# A nanobody against an ABM domain-containing protein

A glutamate on a helix stood out at this binding site, a negative charge beside aromatic residues, a mostly nonpolar loop and an exposed strand. It belonged to our target, an ABM domain-containing protein.

The target sequence: MINIVAKITPNAALFTECKGRLQQMLQPTLAEPGCIRFELYEDLDQQCLFLIEKFASQAALDEHYQQPYVKEVFAFYESALALPVEINKLHMI

The starting nanobody: EVQLVESGGGVVQPGRSLRLSCAASGFTISDYPMHWVRQAPGKGLEWIGNIGPDGTTYYNPSLKSLVTISRDDSTNTLYLQMNSLRAEDTAIYYCARFVWFFNGEYYPGGSSWGKGTLVTVSS

Co-folded model of the target and the binder:
């Protein structure tokens, strides 16, 4: 089991577009055989977005990063983020 | 083709200042957040900071008082000014168009990184 919290800090002018692109990624990600949880949250005070994710294995996570819709989001990140995207792999306690 | 070429490294004494350059070709640097990262011997990559298309800068909090990032859009060149250099600032310095943070470490994105420029701080 792989648990992930991702923090995405878009440029303020691109926040709504970034949110929309991440929202569009939800359905195809949830359809992946190895995806157990994939939820998008926003922090309106900080103007950032969070993804709460759970995948069955490292192989399932690697397959997720290879999907075209994920690659499109990462290509968008190249011009749209104020800070590096932050992805943390976590252990449940 | 996207290319990034770092320069300006060398041997400097502690307490001195140094300015690094990053020449970009194949794209316009003012269209992207541009980053500086470094790798000390035996360590992972460390994010230094970036400059966004509108000129807004963000810095690693641990380095914020020591570094300044700027760019010259007419020459398509990114700069890193480093002040009060210390031995722990010895590293290979890279510029990058995309950086992500994964599991405690920084990684380049879909863009190529250059060969970097070595800065050695030695008394």
């Amino acid at each position: 089991m792989i648990n992930i919290v991702a923090k995405i800090t878009p440029n303020a002018a691109l926040f709504t577009e970034c949110k929309g692109r991440l929202q569009q990624m939800l359905q195809p990600t949830l359809a992946e055989p190895g995806c157990i949880r994939f939820e998008l949250y926003e922090d309106l005070d900080q103007q950032c977005l969070f993804l709460i994710e759970k995948f069955a294995s490292q192989a399932a996570l690697d397959e997720h990063y290879q999907q075209p819709y994920v690659k499109e989001v990462f290509a968008f990140y190249e011009s749209a983020l104020a800070l590096p995207v932050e992805i943390n792999k976590l252990h449940m306690i | 083709e996207v290319q990034l070429v770092e320069s300006g490294g060398g041997v400097v004494q502690p307490g001195r200042s140094l300015r690094l350059s990053c020449a970009a070709s194949g794209f316009t640097i003012s269209d992207y957040p541009m980053h500086w990262v470094r790798q000390a011997p035996g360590k992972g990559l460390e994010w230094i900071g970036n400059i966004g298309p509108d000129g807004t800068t963000y810095y690693n909090p641990s380095l914020k008082s020591l570094v300044t990032i700027s760019r010259d859009d007419s020459t398509n060149t990114l700069y890193l000014q480093m002040n009060s250099l210390r031995a722990e600032d010895t590293a290979i310095y890279y510029c990058a168009r995309f950086v992500w943070f994964f599991n405690g470490e920084y990684y380049p994105g879909g863009s190529s990184w250059g060969k970097g420029t070595l800065v050695t701080v030695s008394s």

Residues are numbered sequentially along each chain, not by an antibody scheme. Every structure and binding effect here came from computation rather than experiment.

At the start, the nanobody's CDR1 and the base of its CDR3 met the target helix around that glutamate, E78. CDR2 lay against the target loop at A82 and L83, and CDR3 continued along the target strand from V85 to K89. Each step made substitutions in the current lead, the best nanobody so far.

## 1. F101W and S111Y

We began in CDR3, where F101 made backbone hydrogen bonds with target V85 and I87 and rested against E86, while S111 grazed target E78. Together, F101W and S111Y were predicted to disfavor binding. The variant could not be placed reliably, so neither enlargement could be singled out.

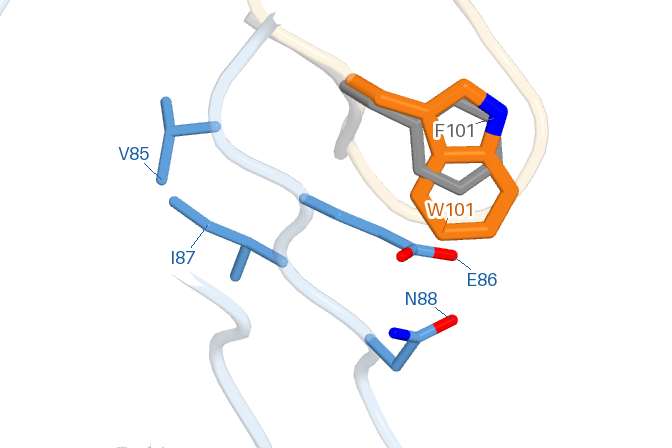
F101W is shown with the old side chain in gray, the new one in orange, and target V85, E86, I87 and N88 in blue. Dashes in these pictures mark polar contacts in a single prediction; a bond that most other predictions lack is treated as absent in the text.

## 2. R97K and S111F

In CDR3, R97 formed a salt bridge with target E78, which S111 only brushed. With R97K and S111F, predicted affinity fell. No dependable complex emerged. Lysine kept the charge, so arginine's reach may have mattered, although the added phenylalanine could also have been responsible.

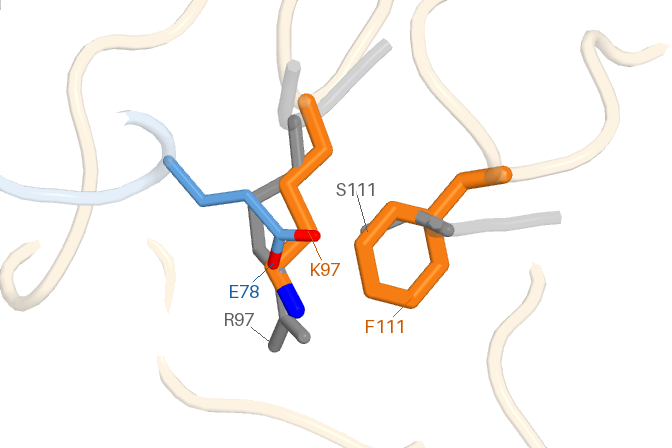
R97K and S111F are shown with target E78.

## 3. N50Y and F101Y

N50 in CDR2 hydrogen-bonded to the backbone of target A82, and F101 paired with the target strand. Changing both to tyrosine was computed to disfavor complex formation strongly. The binding geometry became uncertain. Perhaps a ring suited the target loop less well than a small amide, but the two effects could not be separated.

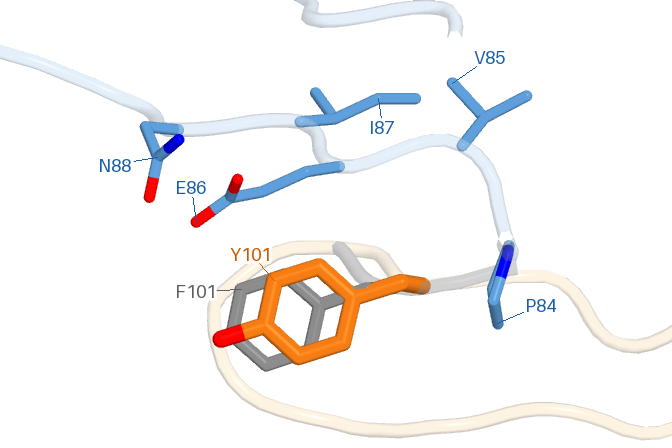
F101Y is shown with target P84 through N88.

## 4. V99L

V99 in CDR3 sat against target P84. In the prediction, V99L seemed highly unfavorable to binding and left no convincing arrangement. Leucine added just one carbon and moved the branch point outward, which suggested a tight fit against the rigid proline.

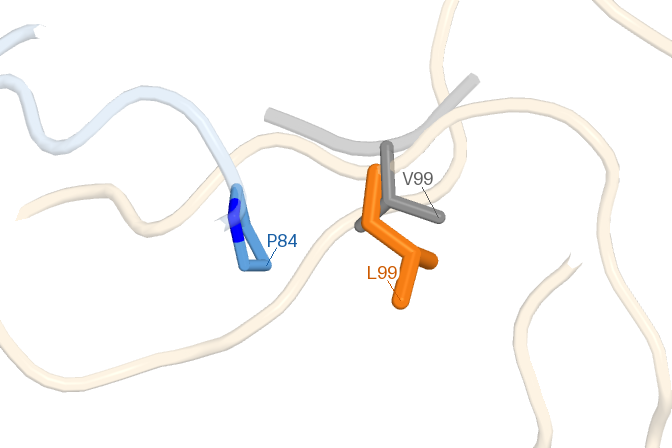
V99L is shown with target P84.

## 5. F101L and G110A

These CDR3 substitutions replaced F101, on the target strand, and G110, which skimmed target E78. With both engineered in, the nanobody was expected to be a tighter partner, and it became the current lead.

L101 kept the backbone bonds to target V85 and I87 and the packing against E86, while A110 made no lasting contact. Binder N103 gained a hydrogen bond to the backbone of target K89, though W100 lost target F74. A smaller residue at 101 may have eased strand pairing, or alanine may have stiffened the loop.

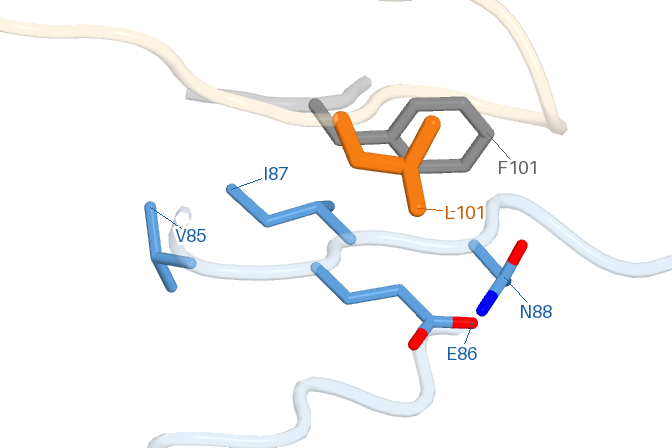
F101L is shown with target V85 through N88.

## 6. N50M and W100Y

Binder N50 bonded to the backbone of target A82, and W100 in CDR3 leaned on target I87. N50M with W100Y was predicted to disfavor binding greatly. With no trustworthy structure, we could only suspect the loss of the amide, the smaller ring, or both.

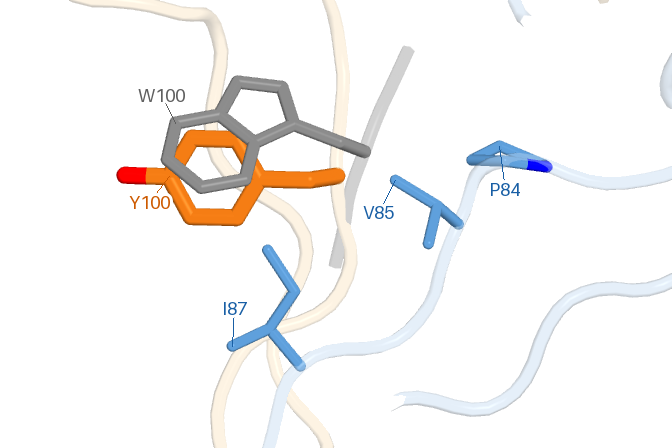
W100Y is shown with target P84, V85 and I87.

## 7. F98L

F98 in CDR3 lay against Y77 and E78 of the target helix. When it became leucine, modelled affinity dropped. L98 held on to target E78 but lost Y77. Binder W100 picked up target F74, Y77 and V85, apparently without making up for the missing phenyl ring.

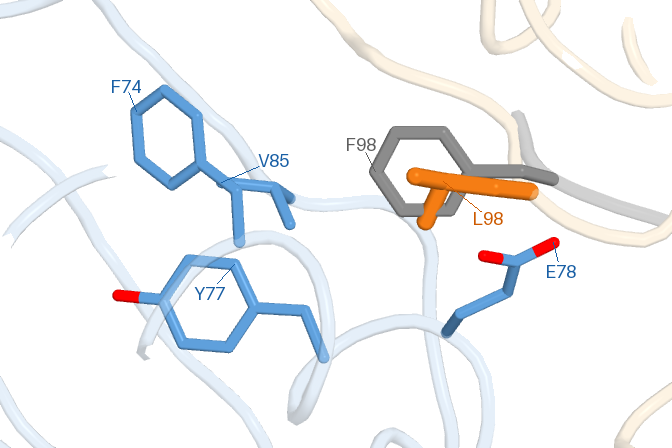
F98L is shown with target F74, Y77, E78 and V85.

## 8. R97T

Here only R97, the salt-bridge partner of target E78, was changed. By the computation, R97T likely disfavored complex formation by a wide margin. No reliable placement was found. Short, uncharged threonine could not form that salt bridge, which was a plausible cause.

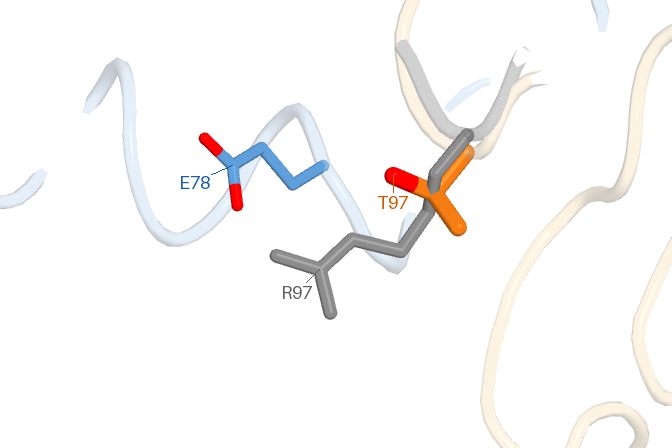
R97T is shown with target E78.

## 9. D31I

D31 in CDR1 made only glancing contact with target S79. Placed in the current lead, D31I seemed inconsequential for predicted binding, and it was not kept. Isoleucine touched the same serine just as faintly, so the position was probably too peripheral for the change to register.

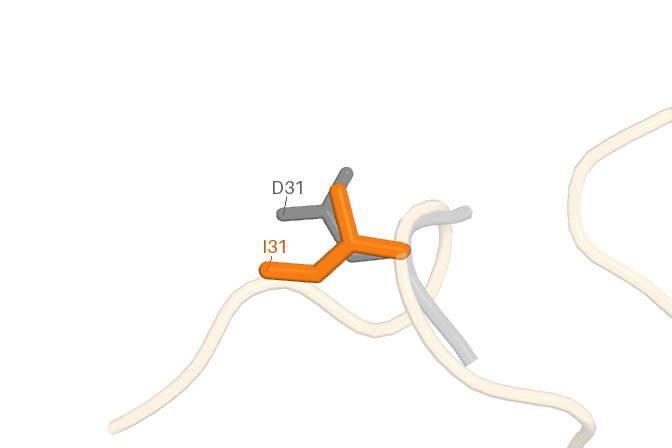
D31I is shown with no target residue close enough to be drawn.

## 10. Y58W

Y58 in CDR2 covered A82 and L83 of the target loop. With Y58W, the target was expected to find the nanobody a looser partner. Tryptophan retained target L83 but lost A82, as though the larger ring could not settle against both.

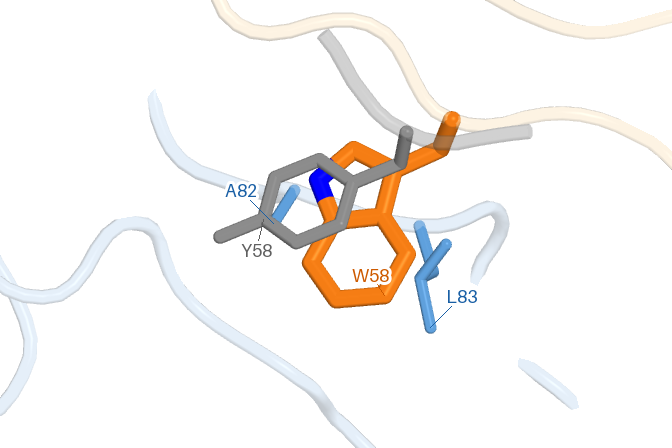
Y58W is shown with target A82 and L83.

## 11. Y32W and R97I

Y32 in CDR1 rested on target E78 and S79, while R97 paired with the glutamate's charge. Y32W with R97I was predicted to disfavor binding severely. The complex could not be modelled with confidence. Losing the salt bridge fitted what we saw with R97T, although the tryptophan may have contributed.

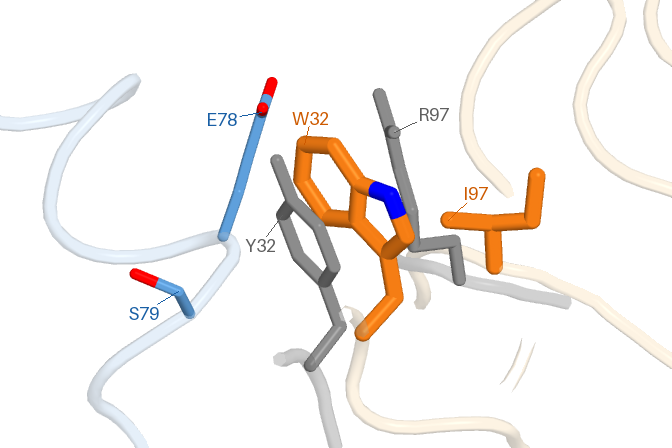
Y32W and R97I are shown with target E78 and S79.

## 12. G52L and F102I

G52 in CDR2 had no consistent target contact, whereas F102 in CDR3 lay against target I87 and K89. With G52L and F102I, computed affinity rose, and both were carried forward in the current lead.

L52 now reached target A82, I102 only grazed target I87, and binder W100 gained target F74 and V85. Leucine may have filled empty space by the loop, while the smaller residue at 102 may have let CDR3 settle. Neither was tested alone.

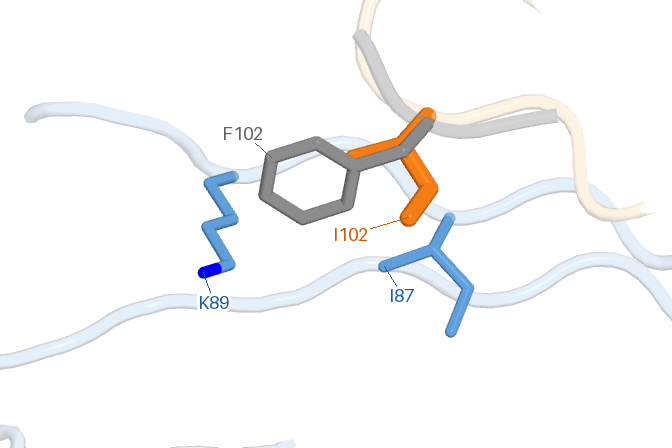
F102I is shown with target I87 and K89.

## 13. N50F and L52V

Both of these CDR2 residues met target A82, N50 by a hydrogen bond and L52 by packing. N50F with L52V was computed to disfavor complex formation.

F50 lay against target L83 without that bond, and V52 scarcely reached A82. Binder W100 gained target Y77 and S111 bonded to target E78, but framework W47 lost target P84 and Y58 lost target A82 and L83. A poorer hold on the loop probably outweighed the gains on the helix.

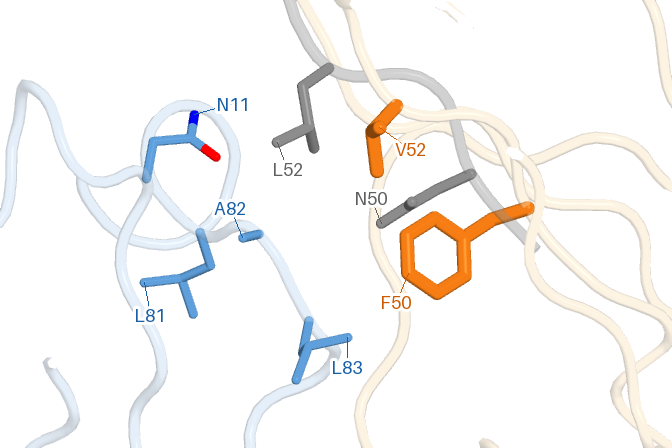
N50F and L52V are shown with target N11, L81, A82 and L83.

## 14. H35I and F98N

H35 in CDR1 touched target P84, and F98 now spanned target Y77, E78 and V85. In the current lead, H35I with F98N appeared unfavorable to modelled binding.

I35 had no stable contact, N98 kept only target E78, and binder V99 lost target P84. Binder W47, L52 and Y106 gained target L83, N11 and P84, respectively. The result echoed F98L, though the change at 35 may have shared the cost.

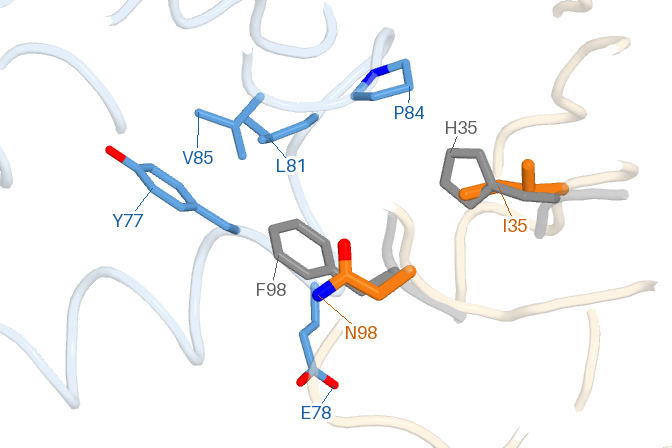
F98N and H35I are shown with target Y77, E78, L81, P84 and V85.

## 15. F98I

This time F98 alone was replaced, again starting from contacts with target Y77, E78 and V85. With F98I built in, the nanobody was predicted to be a looser partner. I98 retained only target E78, and binder R97 lost its salt bridge, although W100 gained target Y77. All three replacements at 98 had lost touch with that tyrosine, suggesting that an aromatic ring was needed to reach it.

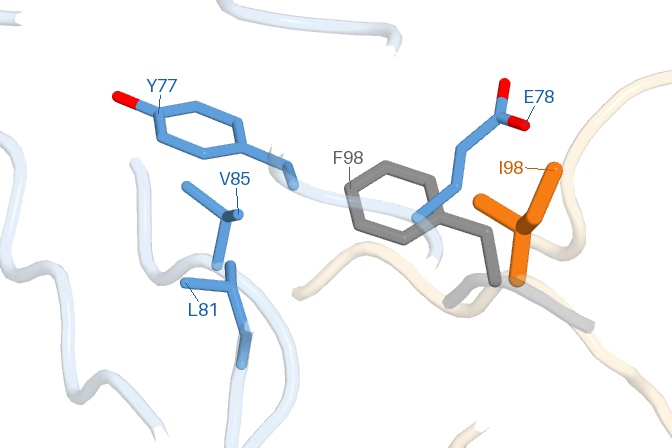
F98I is shown with target Y77, E78, L81 and V85.

## 16. P33T

P33 in CDR1 rested against target S79. P33T was predicted to favor binding, and it joined the current lead.

T33 formed a backbone-to-backbone hydrogen bond with target E78. Proline lacks a backbone NH, so supplying one was a likely reason for the gain. Nearby, binder L52 moved from target A82 to N11, W47 gained target L83 and P53 gained target S79, while Y32 lost target S79 and H35 lost target P84.

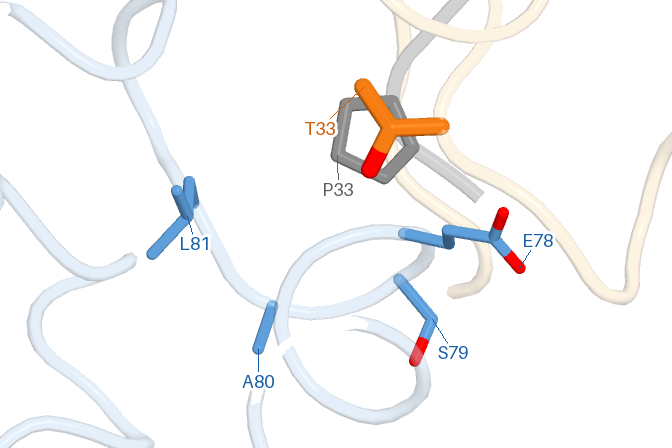
P33T is shown with target E78, S79, A80 and L81.

## What this target wanted

The best design came from step 16 and carried P33T, G52L, F101L, F102I and G110A. It was predicted to bind far better than the start, with a confidently modelled interface.

Its sequence: EVQLVESGGGVVQPGRSLRLSCAASGFTISDYTMHWVRQAPGKGLEWIGNILPDGTTYYNPSLKSLVTISRDDSTNTLYLQMNSLRAEDTAIYYCARFVWLINGEYYPGASSWGKGTLVTVSS

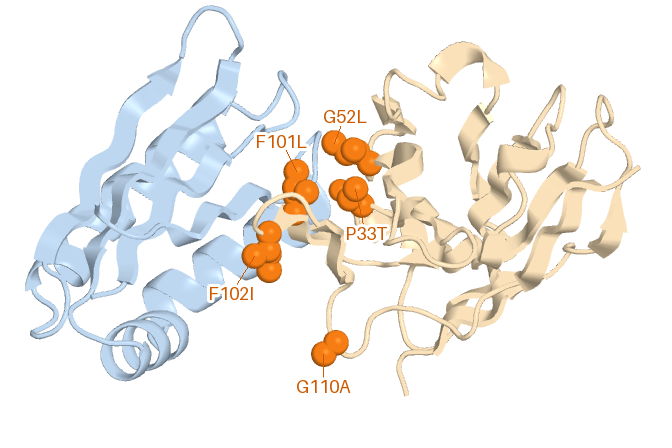
The final complex is shown with the target in pale blue, the binder in pale orange, and side chains that differ from the start as orange spheres.

At the target helix, the predictions favored phenylalanine at binder position 98, against target Y77, and threonine at 33, offering its backbone to target E78. They also favored arginine at 97, although its salt bridge was not among the final contacts.

At the target loop, they favored a small hydrogen-bonding asparagine at 50, tyrosine at 58 and a compact valine at 99, with W47 and Y106 also covering target P84. Binder L52, D54 and Y58 gathered around target N11.

Along the target strand, they favored backbone pairing through L101 and N103, with W100 spreading its broad ring over target F74, V85 and I87. Aliphatic residues at 52, 101 and 102 and alanine at 110 were favored too, though tested only in pairs.

The predictions argued against enlarging V99 or Y58, removing the ring at 98, or giving up R97, and less directly against bulky nonpolar residues at 50. Overall, they favored backbone hydrogen bonds supported by closely fitted side chains over added bulk.